The chemical problem at this site is that greasy and charged side chains share one surface. The target, a DUF3887 domain-containing protein from Planktosalinus, presents aromatic and aliphatic groups interspersed with lysines, aspartates and an arginine, and a binder has to cover the former while accommodating the latter.

Target sequence: MKQVSPFLMLLFLVTSFTYSQTFKIDSANFDELIAQVYGERAQDLIYKDSKVLETYKSILNRLEIIKSSEEVKGDYQFLSTVPSYKPLNQVFSPKNFNPYNYKMDFFRKDETVYYVVDNTEYVILIKPLK

Starting 66-residue minibinder: GLSPKERLDKFNFQFRRMVAANASKAQYRALKKQVEDFFEEVKDEHPELVDEIQFLLYLIQLMINA

The predicted pose of the binder on its target:
Amino acid sequence: MKQVSPFLMLLFLVTSFTYSQTFKIDSANFDELIAQVYGERAQDLIYKDSKVLETYKSILNRLEIIKSSEEVKGDYQFLSTVPSYKPLNQVFSPKNFNPYNYKMDFFRKDETVYYVVDNTEYVILIKPLK
Amino acid sequence: GLSPKERLDKFNFQFRRMVAANASKAQYRALKKQVEDFFEEVKDEHPELVDEIQFLLYLIQLMINA
């Protein structure tokens, strides 16, 4: 019976560890995210019309931010190549990300859309429109 | 020239700028006409864009009616 050194076992466990953490944008933040983009116009454009409100809320339900040690398998786009409506003055984090500030593909029907945040382990995904 | 997707992106940006600038109803009606012409131009060859174009038209109409 061949015994592996306790130190080598610990190194193997650490180096073998694949991890993934999922962040959902809390629905309680919806009003703040909308206000950041639309300001006072939010009432007339978003809140007074149930079709628009449902469409915007559904985006948050379909959107996930994943921090993962594994790379995206398949097609993706770097977030830096996605046009933004307002200048970005902060380093990306799940807590400061506003999807409504980007011209992302919220209307894809047949597959999940992936955006890789440049030079980070974060990936933004948007599940298909149903 | 711009792809249909890039043209749609420009219309979305124009709409967002008009909302921020409190554009007039006449300006929204003009944008609506441009987006309608674009929709008729691309709807058969680019059905993947139809839902987004129709949503933009819906939003423009809300601003006309507001």

All structures and outcomes here are computed, and none has been tested experimentally.

The binder docks mainly through helices 1 and 3. On helix 1, F13 rests on a patch of target loops, R16 reaches target Y38, Y85 and Y100, and D9 pairs with target K103. On helix 3, F55 and L59 cover nonpolar groups around target V52, while Y58 and L62 sit beside target D49. Each trial makes one replacement in the working design, meaning the best so far, which is initially the starting sequence.

The first trial is N22V, and predicted binding resembles that of the working design. N22, in a binder loop, hydrogen-bonds to target R41, whereas valine has no polar group to offer and makes no lasting contact. That hydrogen bond seems dispensable, but removing it gains nothing, so N22 stays.

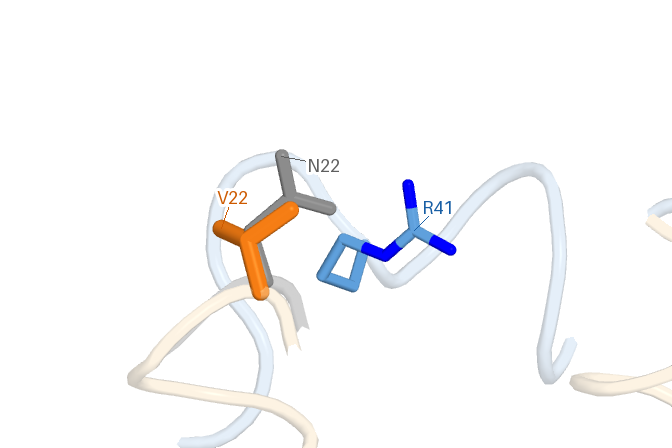
N22V beside target R41, with the old side chain in gray, the new one in orange and target residues in blue. Each close-up shows one of several predicted models, with close polar atoms joined by dashes; the text follows the consensus of the predictions, so the two can differ.

With R16H on helix 1, the modelled complex binds less tightly than the working design. Arginine lies against target Y38 and Y85 and hydrogen-bonds to Y38 and the Y100 backbone. The shorter histidine keeps the Y38 hydrogen bond and the Y85 contact but loses the rest. Other contacts shift too: binder V19 and M63 gain some, while binder E52 loses its salt bridge to target K103, among other losses. The cost may come from this wider rearrangement, and R16 is retained.

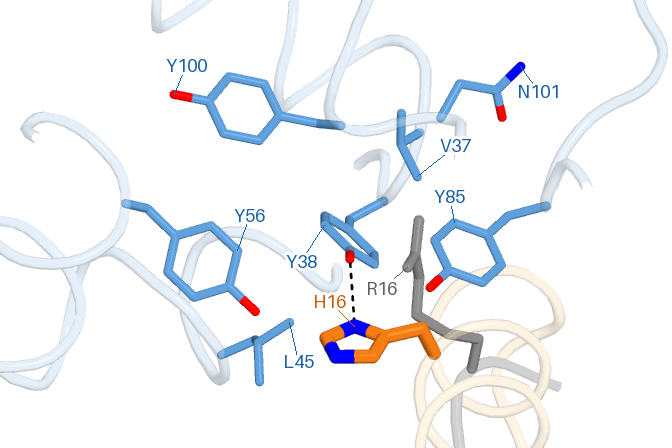
R16H among target Y38, Y85, Y100 and their neighbours.

The F13N variant's predicted grip is far looser than before. The phenylalanine on helix 1 covers target P83, S84, Y85 and K103, and with asparagine no reliable binding arrangement emerges. A small polar amide is probably a poor substitute for a broad ring against proline and tyrosine. F13 stays.

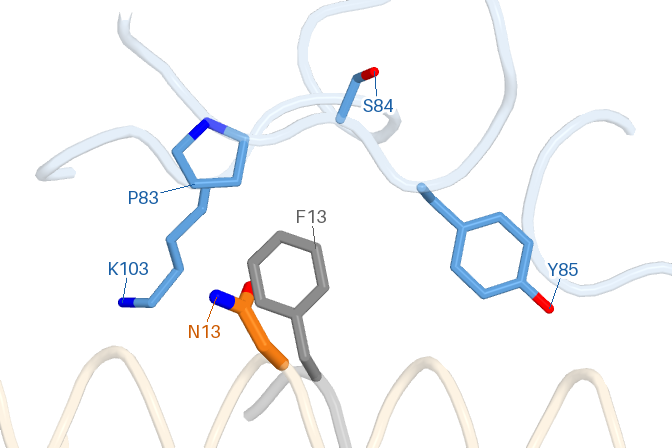
F13N with target P83, S84, Y85 and K103.

For F55M on helix 3, the computed interface is likely far worse than the working design's. F55 nestles among target V52, T55, Y56 and F107, while the methionine variant cannot be placed with confidence. Methionine is also hydrophobic, so greasiness alone appears insufficient, and its flexible, unbranched chain may fill the space poorly. The replacement is dropped.

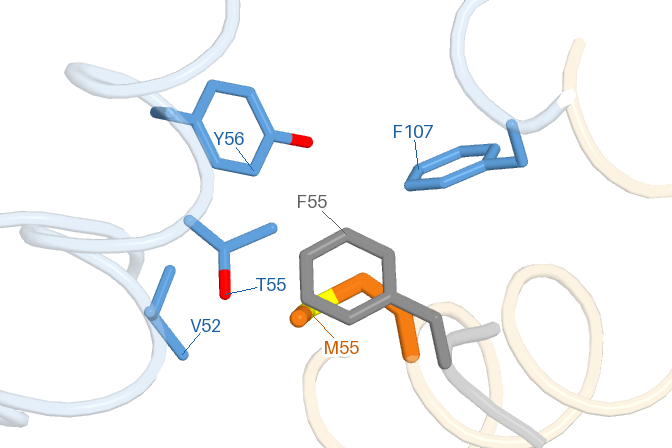
F55M with target V52, T55, Y56 and F107.

N12D, on helix 1, is predicted to bind about as well as the working design. Asparagine already touches target K103, and aspartate adds a salt bridge to it. Binder A66 also meets target D44, while binder N22 lets go of target R41. An exposed ion pair often barely repays the water it displaces, which may be the case here. N12 remains.

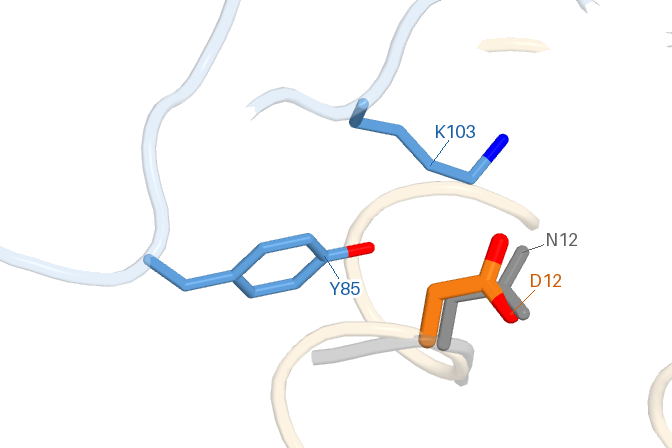
N12D near target Y85 and K103.

The N22R complex is expected to hold about as tightly as the working design. Arginine trades the loop's hydrogen bond to target R41 for a salt bridge to target E40, but it also lies against the like-charged R41. Attraction and repulsion may cancel, or, given the valine result, this position may simply matter little. N22 is kept.

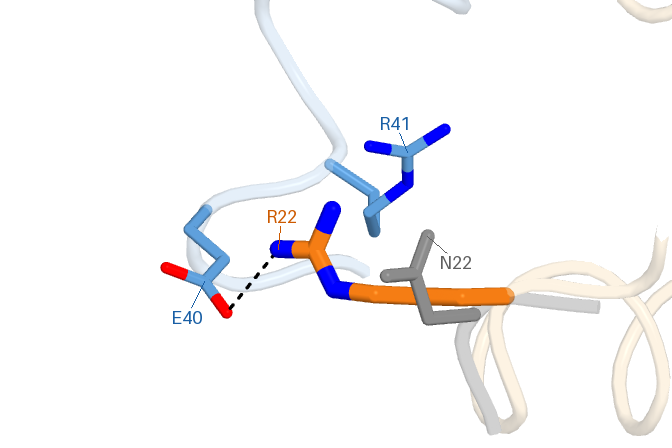
N22R beside target E40 and R41.

Y58R, on helix 3, has a tighter predicted grip than before. Tyrosine lies along target D49, K51 and V52 and hydrogen-bonds to D49. Arginine touches the same residues and turns that bond into a salt bridge. Elsewhere, binder L62 picks up target L45 and A66 picks up D44, while binder F13 loses target S84 and R16 its hydrogen bond to Y38. The gain plausibly comes from matching the aspartate's charge with a side chain long enough to preserve the packing. Y58R enters the working design.

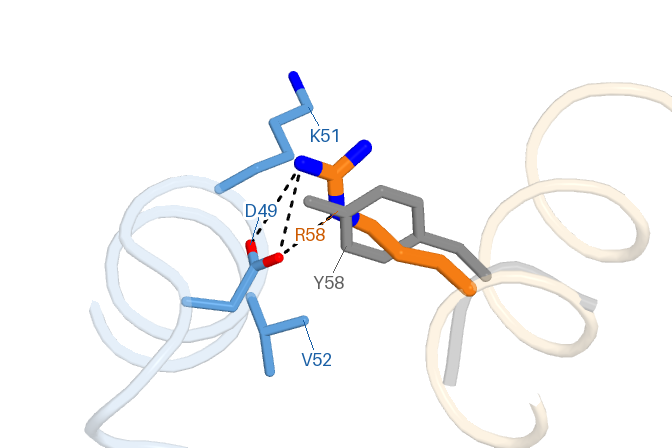
Y58R with target D49, K51 and V52.

N12D returns on this new background, and its modelled interface is likely on a par with the working design's. Aspartate again adds a salt bridge to the existing contact with target K103, this time with nothing else shifting. Binder D9 and E52 already pair with that lysine, so another acid may have little to contribute. It is not adopted.

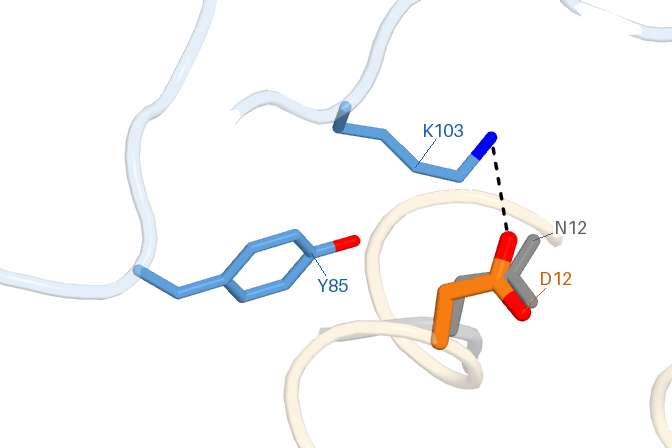
N12D in the R58 background, near target Y85 and K103.

Predicted binding by V19E falls far behind that of the working design. This valine on helix 1 touches target R41 and L45. Glutamate forms a salt bridge with R41 but gives up L45, and binder L62 loses L45 as well. A carboxylate is probably unwelcome beside that leucine, even with a positive partner in reach. V19 stays.

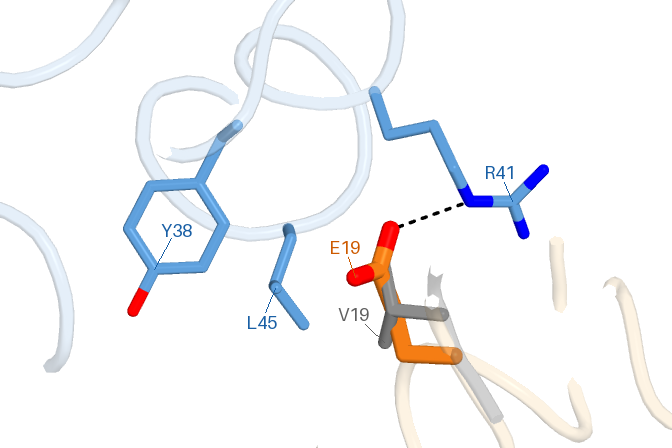
V19E with target Y38, R41 and L45.

The F13E complex is computed to bind far less tightly than the working design. Phenylalanine here rests on target P83 and Y85, and the glutamate variant finds no dependable docking position. Although target K103 is nearby, a negative charge fares badly, as the neutral amide does, suggesting that this spot needs nonpolar surface. F13 is retained.

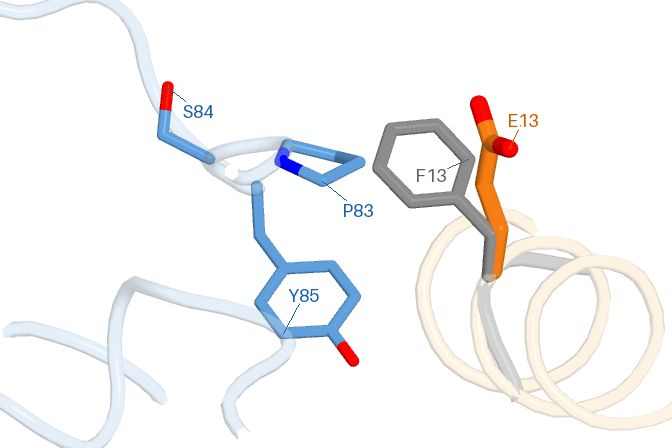
F13E laid onto the earlier design's pose, with target P83, S84 and Y85.

With L62N on helix 3, the modelled grip is tighter than before. Leucine simply leans on target L45 and D49. Asparagine, similar in size, keeps those contacts and adds hydrogen bonds to D49 and the L45 backbone. Binder F13 regains target S84, R16 regains its hydrogen bond to Y38, and M63 meets R41, though binder D51 stops packing against target K109. The amide apparently satisfies polar groups that leucine could only cover. L62N joins Y58R in the working design.

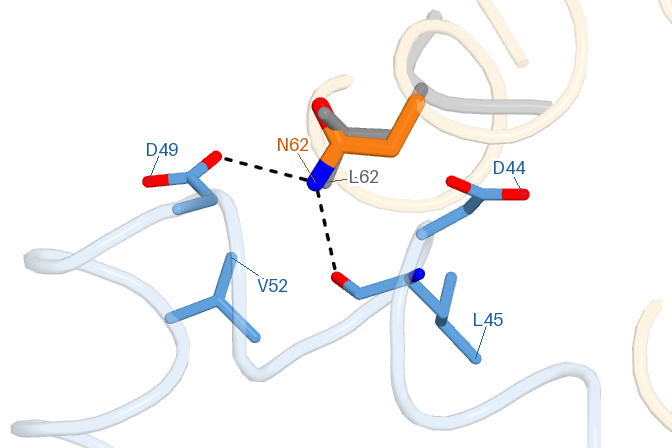
L62N with target D44, L45, D49 and V52.

The interface predicted for N12I is likely about equal to the working design's. Isoleucine touches target K103 just as asparagine does, while binder F13 loses target S84 and R16 its hydrogen bond to Y38. A nonpolar side chain seems to find nothing extra to bury here, so N12 remains.

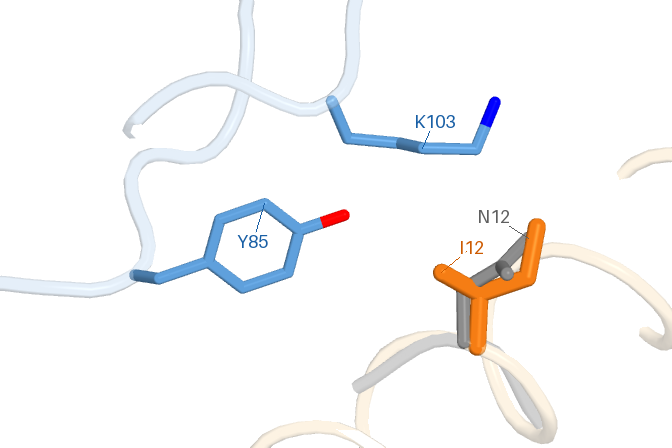
N12I near target Y85 and K103.

E52V, on helix 3, trails the working design in predicted binding. Glutamate rests against target F107 and forms a salt bridge with K103, although it also sits near the like-charged D105. Valine keeps only the F107 contact. The ion pair appears to be worth more than relief from the repulsion, and E52 stays.

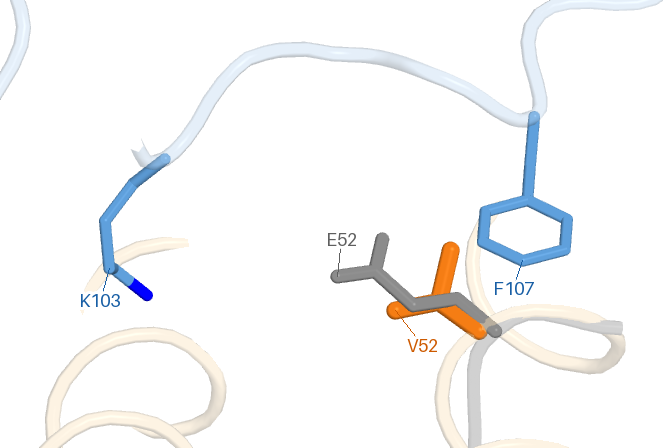
E52V with target K103 and F107.

The N62S complex is expected to be weaker than the working design's. Serine still touches target L45, but it loses asparagine's hydrogen bond to that backbone and all contact with D49. Polarity alone seems inadequate when the side chain is too short to reach its partners. N62 is kept.

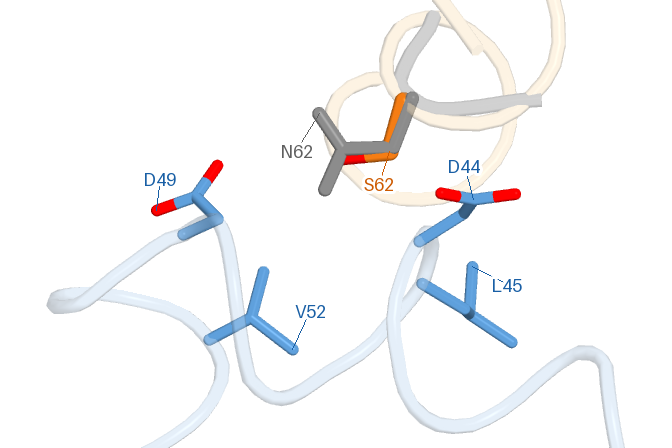
N62S with target D44, L45, D49 and V52.

For N12Y, the computed grip is about the same as before. The ring touches target K103, as asparagine does, and finds no new partner, while binder R16 loses its hydrogen bond to target Y38. With acidic, aliphatic and aromatic replacements all making little difference, position 12 looks permissive. The working design is unchanged.

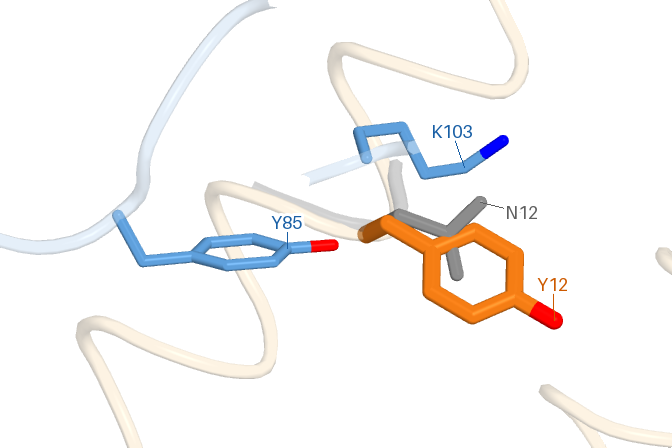
N12Y near target Y85 and K103.

R16H, now alongside R58 and N62, gives a modelled interface likely as good as the working design's. Histidine keeps the packing against target Y38 and Y85 and the hydrogen bond to Y38, but loses arginine's contacts with V37 and the Y100 backbone. Unlike in the earlier trial, the Y38 packing survives and the rest of the interface holds still, which may explain the different result. The Y100 bond thus looks optional in this background. With no gain, R16 stays.

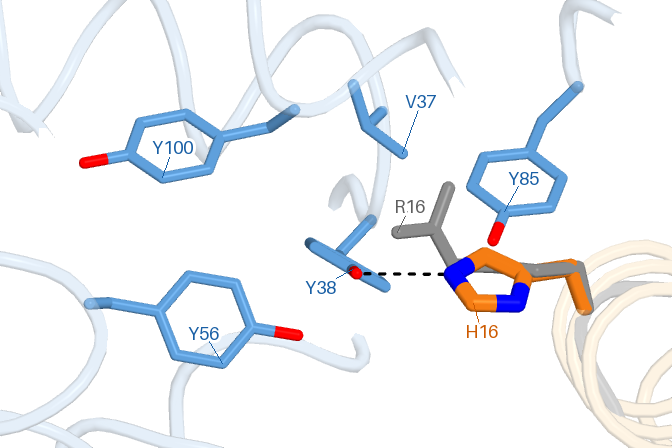
R16H in the R58 and N62 background, with target V37, Y38, Y85 and Y100.

Predicted binding by N62Y lags far behind that of the working design. Asparagine fits against target L45 and D49 and hydrogen-bonds to both, whereas tyrosine yields no trustworthy model of the complex. The ring is probably too bulky for a position so close to the target's backbone, and it is not adopted.

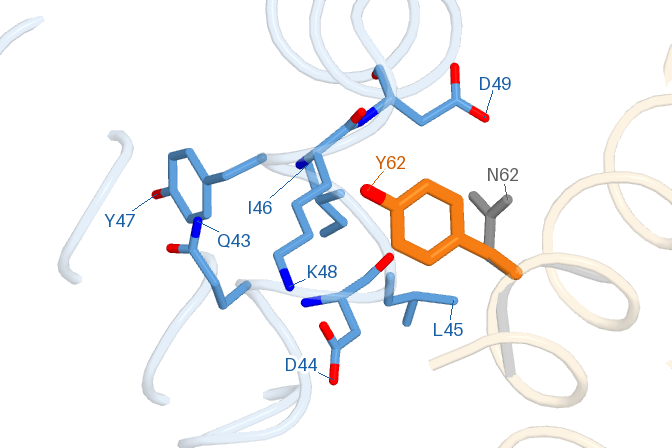
N62Y laid onto the earlier design's pose, beside the target stretch from Q43 to D49.

The V19Y complex is predicted to bind about as tightly as the working design. Valine at this stage touches only target R41. Tyrosine spreads across Y38, R41 and L45, hydrogen-bonds to the backbone of Y38 and A42, and makes a backbone hydrogen bond with R41. Meanwhile binder F13 loses target S84 and M63 loses R41. The contacts do not clearly explain why so much added touching brings no gain. V19 remains.

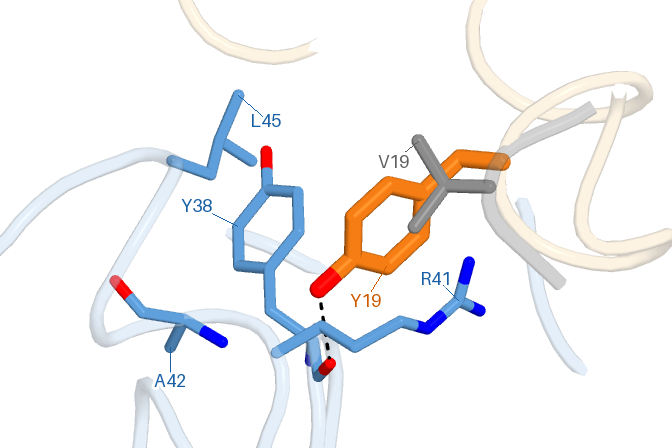
V19Y with target Y38, R41, A42 and L45.

With F55L, the expected grip is neither tighter nor looser than before. Leucine reaches target V52, T55, Y56 and F107, just as phenylalanine does. Binder N12, V19 and D51 also gain contacts with target Y85, L45 and F107, respectively. An aromatic ring is therefore not essential here. Branched leucine may fill the hollow better than methionine, although methionine's trial uses the starting background, so the comparison is imperfect. F55 is kept.

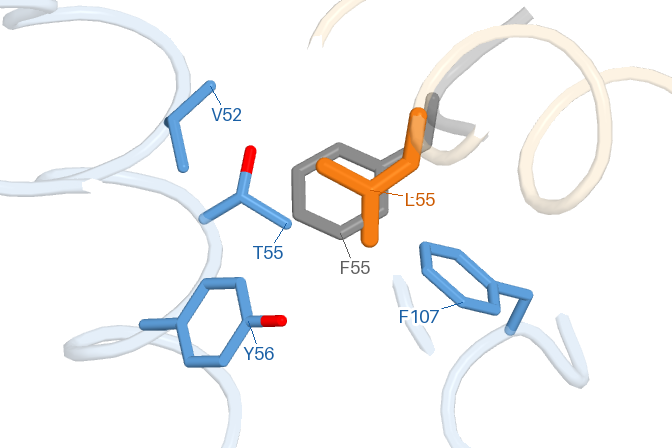
F55L with target V52, T55, Y56 and F107.

The best design overall is the starting sequence with Y58R and L62N. It has a confidently modelled interface and is predicted to bind far better than the start.

Final sequence: GLSPKERLDKFNFQFRRMVAANASKAQYRALKKQVEDFFEEVKDEHPELVDEIQFLLRLIQNMINA

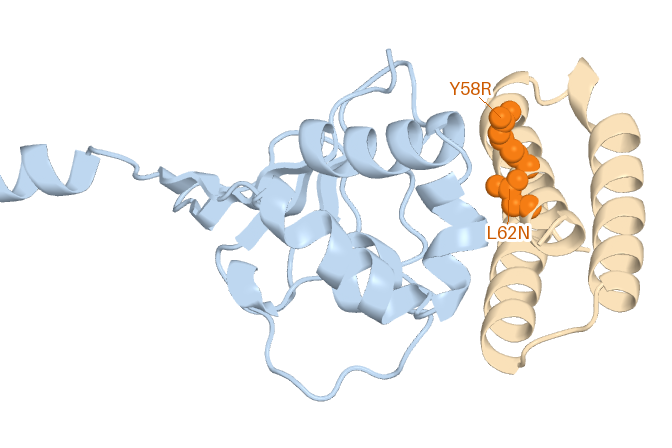
The final complex, with the target in pale blue, the binder in pale orange and the side chains that differ from the start as orange spheres.

For this target, the predictions favor nonpolar anchors flanked by well-fitted polar groups. The anchors are phenylalanine at binder position 13, over target P83 and Y85, and phenylalanine or leucine at 55, among target V52, T55, Y56 and F107. Around target D49 they favor arginine at binder 58 for a salt bridge and asparagine at 62, whose amide also reaches the target L45 backbone. Binder 52 does better as glutamate, paired with target K103, than as valine. Against target Y38 and Y85, arginine at binder 16 is the safer choice, since histidine matches it only in the improved background. Position 19 accepts valine or tyrosine, and 12 and 22 tolerate everything tried.

The predictions argue against small polar or acidic residues at 13, methionine at 55, a carboxylate at 19 beside target L45, and a side chain at 62 as short as serine or as bulky as tyrosine. A new salt bridge is no guarantee of tighter predicted binding: here one helps at 58, where it meets target D49 and the surrounding packing is preserved, but brings no gain at 12, 19 or 22.